The binder covers a helical, largely hydrophobic surface on a transcriptional regulator from Acinetobacter baumannii, where aromatic and aliphatic side chains lie among a few charged ones. All structures and outcomes described here are computed, and none has been measured.

Target sequence: EKFYPTAYKVVVDYRNWLVTQIHGLLLTVKPAALMEDAHMFLFVIDGAMVQLLSKEETDERDKLLDYFLIILS

Starting binder sequence: MSKKLSEKAKKALEYLKEIAESAEGEDFAKRAKKLVEPFLKFLDDDDDDDDDDDDDDEVEEYIEALEWMLARNEFLGSLVDRLDKRAK

Here is the predicted structure of the unmutated complex.
């Protein structure tokens, strides 16, 4: 009902859920992955979102995608 | 490097796809949209005089956080498609 408690809960619950999912993902390719690695991965996702949503198709875009593939390999 | 994708990497990419398409992610997006939609109708609500206190700034910060989370949730699906295409 009240905006602040509800908005806070949605933002925090989503972040916690997503970080946990990403950590599980990273553990499948790097058994020693830490929760901090999942947070860093999300930070890279946010940066990639800004870059890939720009309309310029550059070598920077391809390098970012290659970086993600390296992390997952 | 783009020449082949390991079986571990293929499974990891499929896992990322499941996260992006998950029912939980859709539920979070639905909940966020319900919170944001009323405020989108009042985008320029500080165009008049004397209601400019600090609480408006906190509301805007939460609205921005909710909108960012919606964009990220949608981007995850796009990211999976881009990575899949790049890996070929």

Each round makes one or more swaps in the binder and compares the result with the incumbent, the best design so far.

Round 1 swaps Leu16 to Gln, and the variant ranks far lower. Leu16, in the binder's first helix, rests against target Leu25, whereas the glutamine variant cannot be docked reliably. A polar amide is probably a poor partner for that greasy side chain.

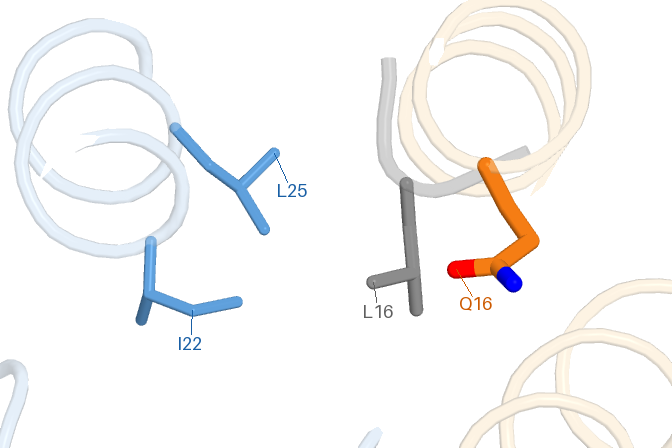
Leu16 to Gln, overlaid on the incumbent's pose near target Ile22 and Leu25, with the old side chain gray, the new one orange and target residues blue. Only one of the repeated predictions is pictured each time, with dashes for its possible hydrogen bonds; a bond that most other predictions lack is treated as absent in the text.

Round 2 combines Ala12 to Tyr with Asn73 to Tyr and is predicted to weaken binding greatly. Ala12 sits against target Leu72, while Asn73, in the third helix, grazes target Tyr14. With both enlarged, no convincing complex emerges. Crowding is plausible, though either ring could be responsible.

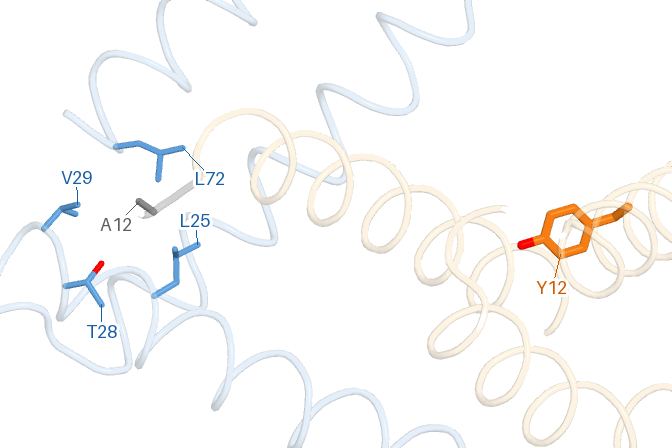
Ala12 to Tyr, overlaid on the incumbent's pose near target Leu25, Thr28, Val29 and Leu72.

In round 3, Val59 to Ala together with Ala87 to Leu ranks higher. In the third helix, position 59 keeps target Tyr4 but lets go of Phe3, and the larger Leu87 still meets target Leu69. Leucine may cover that neighbor more fully, but neither swap can be credited alone. Both carry forward.

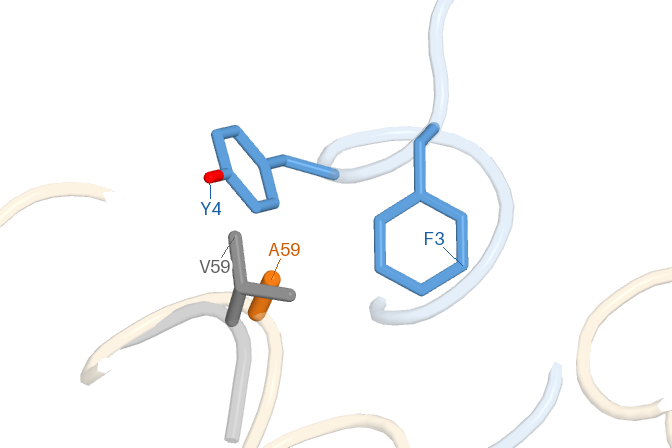
Val59 to Ala beside target Phe3 and Tyr4.

Glu24 to Pro, in round 4, gives a much poorer predicted binder. Glu24 lies in the second helix against target Trp17, and the proline variant finds no dependable placement. Proline restricts the backbone and lacks an amide hydrogen, so it may distort this stretch.

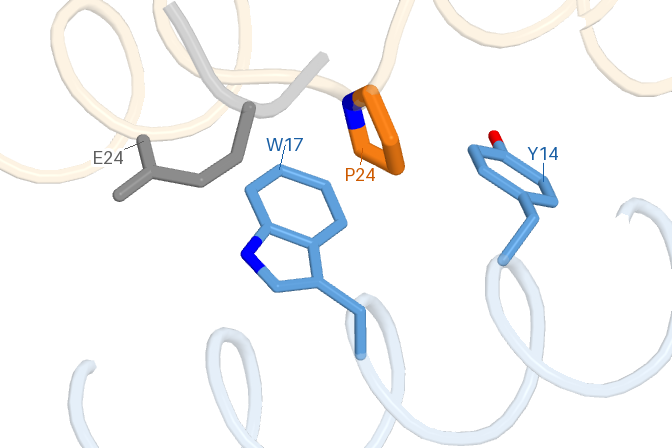
Glu24 to Pro near target Tyr14 and Trp17.

Round 5 tries Leu83 to Met, which is predicted to bind worse. Late in the third helix, leucine touches target Leu65, Phe68 and Leu69. Methionine loses Leu65, although binder Ser22 gains contact with target Trp17. The branched side chain seems to fill this patch better.

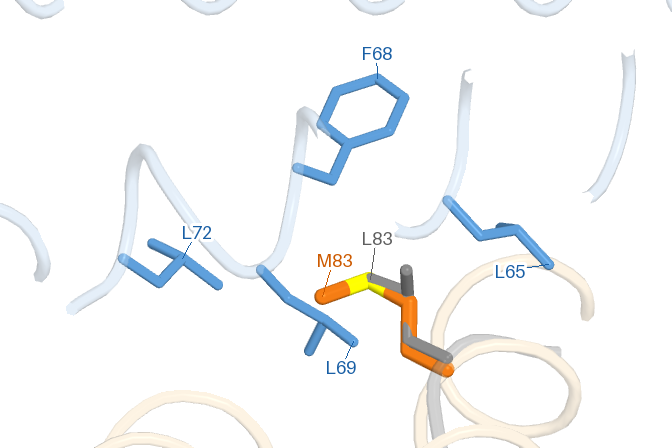
Leu83 to Met among target Leu65, Phe68, Leu69 and Leu72.

With Asp55 to Glu in round 6, the ranking is essentially unchanged. Asp55 makes a backbone hydrogen bond to target Tyr4, which Glu55 only brushes. That bond apparently contributes little, and the incumbent stays.

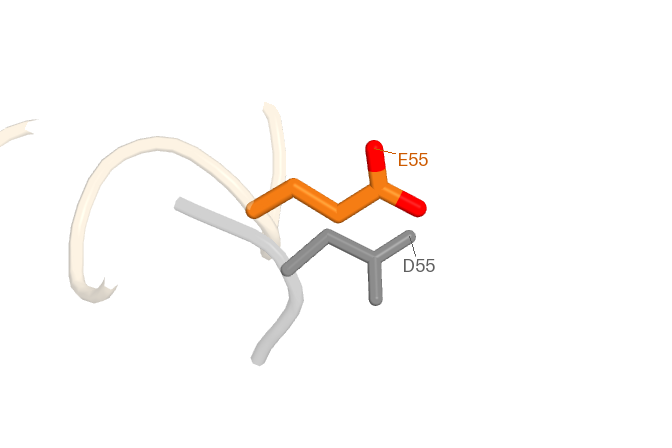
Asp55 to Glu, with no target residue near enough to draw.

Round 7 swaps Arg72 to Leu and is predicted to strengthen binding. The arginine, in the third helix, forms a salt bridge with target Asp46 and touches Met49. Leucine gives up the bridge, keeps Met49 and adds target Tyr14 and Leu18. Binder Trp68 now hydrogen bonds to Asp46 and binder Asn73 to Tyr14, while binder Ile19 reaches target Trp17. Hydrophobic packing appears to be worth more here than the ion pair, and Leu72 joins the incumbent.

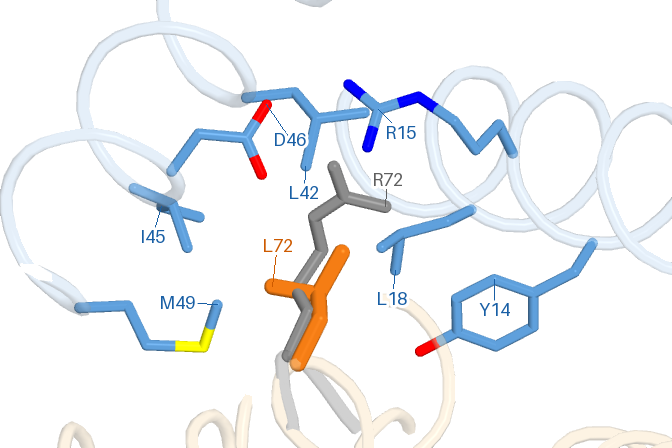
Arg72 to Leu among target Tyr14, Leu18, Asp46 and Met49.

Phe28 to Tyr, in round 8, ranks about level with the incumbent. Either ring lies against target Asp13, Tyr14 and Trp17 from the second helix. The added hydroxyl brings no evident gain, so phenylalanine remains.

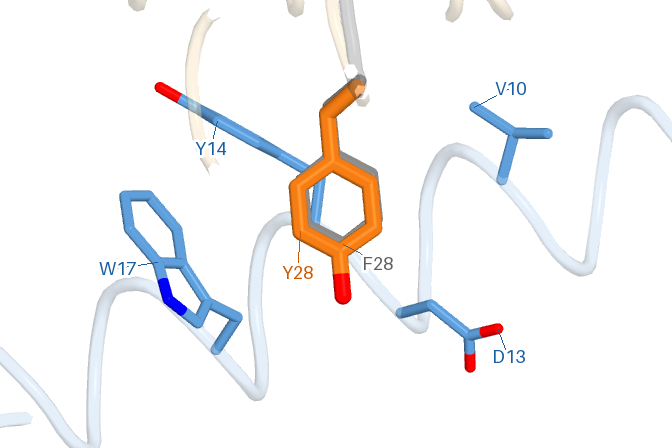
Phe28 to Tyr beside target Asp13, Tyr14 and Trp17.

Round 9 pairs Lys8 to Arg with Tyr62 to Ala, and predicted binding hardly changes. Lys8, in the first helix, hydrogen bonds to the backbone of target Val29, while arginine only skims that area. In the third helix, Ala62 keeps target Phe3 and Tyr4 but loses Ala7 and Tyr8. Binder Arg31 and Ala59 also lose their hold on target Val10 and Tyr4, respectively. The contacts do not explain why these losses cost so little, and neither swap is kept.

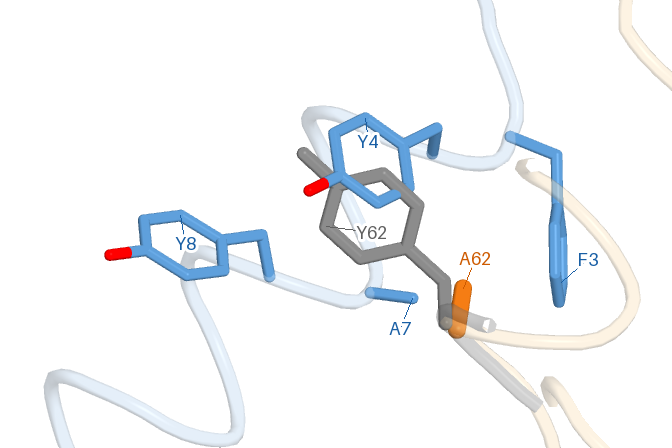
Tyr62 to Ala beside target Phe3, Tyr4, Ala7 and Tyr8.

Round 10 combines Phe28 to Tyr with Leu72 to Ala and ranks far worse. Tyr28 keeps its contacts and was neutral alone, which points to Ala72. The small side chain retains target Met49 but cannot reach Tyr14 or Leu18. Binder Trp68 shifts from target Asp46 and Val50 toward Tyr14, and binder Ile19 leaves Trp17. Leucine's advantage therefore seems to come from filling the space, beyond merely removing a charge.

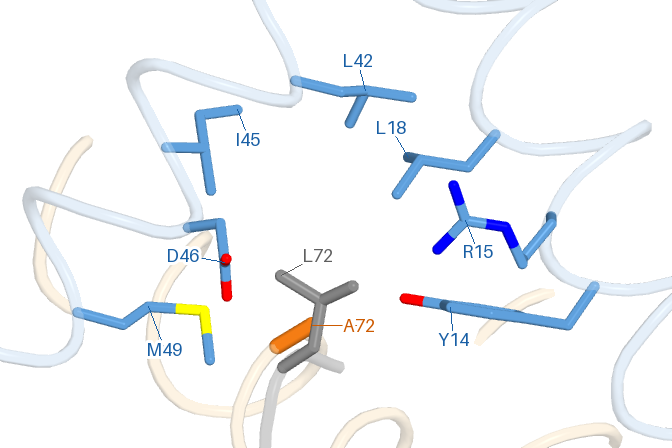
Leu72 to Ala among target Tyr14, Leu18, Asp46 and Met49.

In round 11, Phe75 to Leu is predicted to bind much worse. From the third helix, the ring spans target Ile45, Ala48, Met49 and Leu52. With leucine, the binder's position becomes uncertain, suggesting that this patch needs a broad side chain as well as a hydrophobic one.

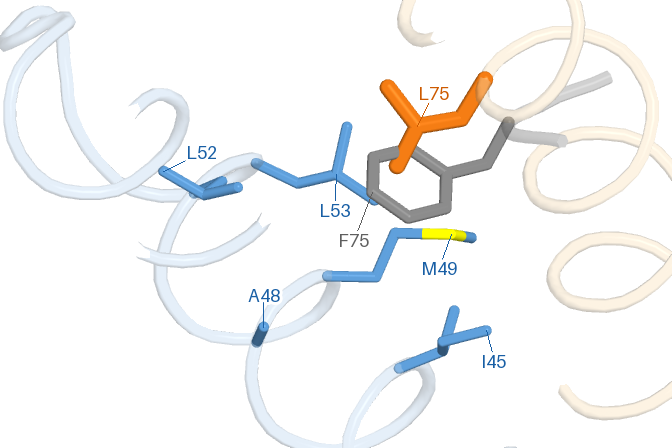
Phe75 to Leu against target Ile45, Ala48, Met49 and Leu52.

Round 12 swaps Tyr62 to Glu, and the design ranks much lower. Tyrosine contacts target Phe3, Tyr4, Ala7 and Tyr8, but the glutamate variant yields no trustworthy complex. Since alanine was tolerated here alongside Lys8 to Arg, the likelier problem is a charge in nonpolar surroundings, rather than loss of the ring.

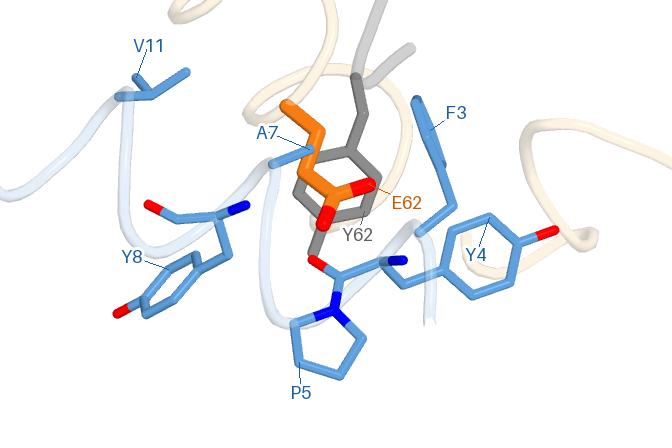
Tyr62 to Glu, overlaid on the incumbent's pose near target Phe3, Tyr4, Ala7 and Tyr8.

Phe28 to Asp, in round 13, is predicted to weaken binding sharply. No clear docking replaces the ring's contacts with target Asp13, Tyr14 and Trp17. Aspartate removes the aromatic face that phenylalanine and tyrosine share, and it may also repel Asp13.

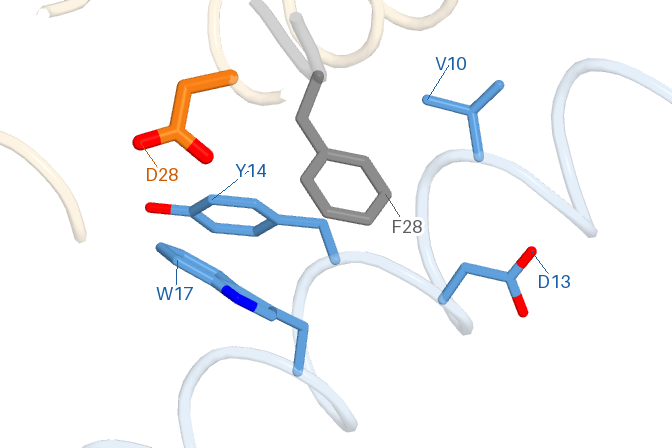
Phe28 to Asp, overlaid on the incumbent's pose near target Asp13, Tyr14 and Trp17.

Round 14 joins Tyr15 to Leu with Asp55 to Leu, giving a far poorer predicted binder. Tyr15, in the first helix, covers target Gly24, Leu25 and Thr28, and leucine keeps only Leu25. Leu55 has no lasting contact where aspartate lightly touched target Tyr4. Elsewhere, binder Leu72 and Asn73 lose target Tyr14 amid other gains and losses. The missing ring is a reasonable suspect, but the swaps are not tested apart.

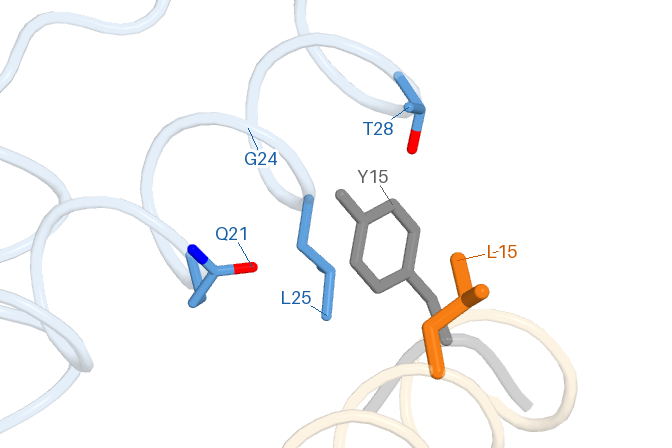
Tyr15 to Leu beside target Gln21, Gly24, Leu25 and Thr28.

Round 15 tries Ser22 to Val, which ranks far below the incumbent. Ser22 touches target Trp17 from the loop after the first helix, and the valine variant has no well-defined placement. A branched side chain may be too bulky here or may not suit the turn.

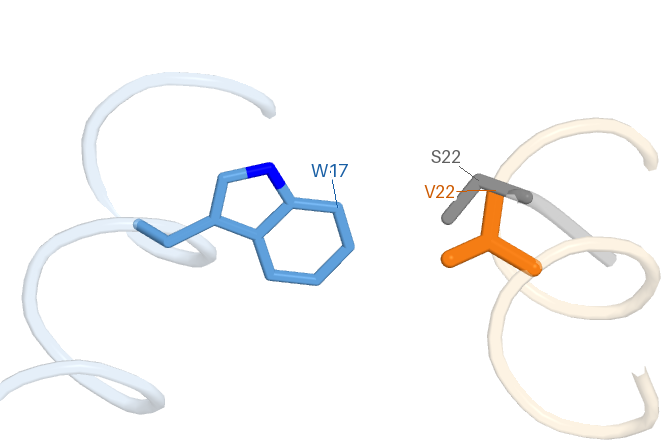
Ser22 to Val, overlaid on the incumbent's pose near target Trp17.

In round 16, Met69 to Phe is predicted to bind far worse. Methionine extends from the third helix to target Val10, Val11 and Tyr14, whereas phenylalanine leaves the complex unresolved. A rigid ring probably cannot fit where the flexible chain does.

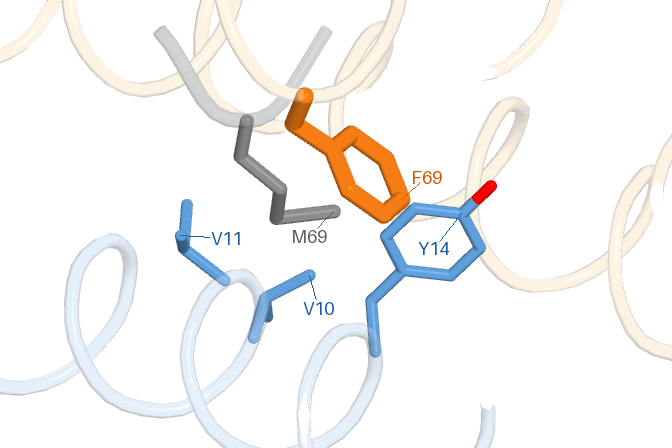
Met69 to Phe near target Val10, Val11 and Tyr14.

Round 17 swaps Ala12 to Ser, and the variant ranks higher. Serine preserves alanine's contact with target Leu72 and adds a hydrogen bond to that residue's backbone. The likely benefit is a polar link gained with little extra bulk, and the swap is kept.

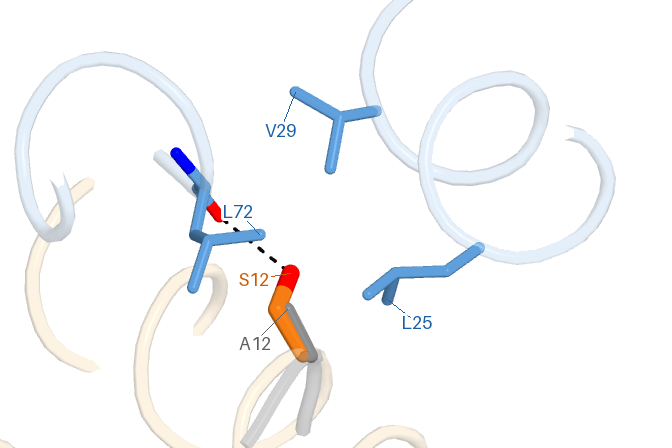
Ala12 to Ser near target Leu25, Val29 and Leu72.

The best design carries Ala12 to Ser, Val59 to Ala, Arg72 to Leu and Ala87 to Leu. It ranks far higher than the start, and its interface is predicted with confidence.

Final binder sequence: MSKKLSEKAKKSLEYLKEIAESAEGEDFAKRAKKLVEPFLKFLDDDDDDDDDDDDDDEAEEYIEALEWMLALNEFLGSLVDRLDKRLK

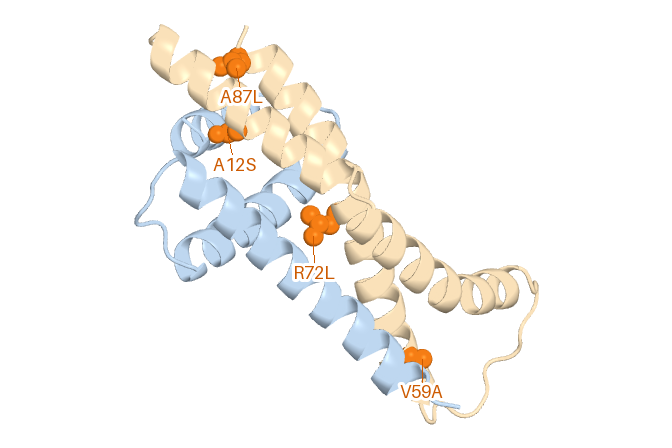
The final complex, with the target pale blue, the binder pale orange and side chains that differ from the start as orange spheres.

The predictions favor a binder that meets this target with closely fitted hydrophobic side chains. Along the third helix, they favor flexible Met69 against target Val10, Val11 and Tyr14, Leu72 between target Tyr14, Leu18 and Met49, a broad ring at 75 over target Ile45 to Leu52, and Leu83 against target Leu65, Phe68 and Leu69. Elsewhere they favor an aromatic residue at 28 beside target Trp17, Leu16 and probably Tyr15 at target Leu25, and a small hydrogen bond donor at 12 facing the backbone of target Leu72.

They disfavor acidic side chains at binder positions 28 and 62, a polar amide at 16, shrinking Leu72 or Phe75, and a ring at 69. They also disfavor valine at 22 and proline at 24, where the binder turns past target Trp17.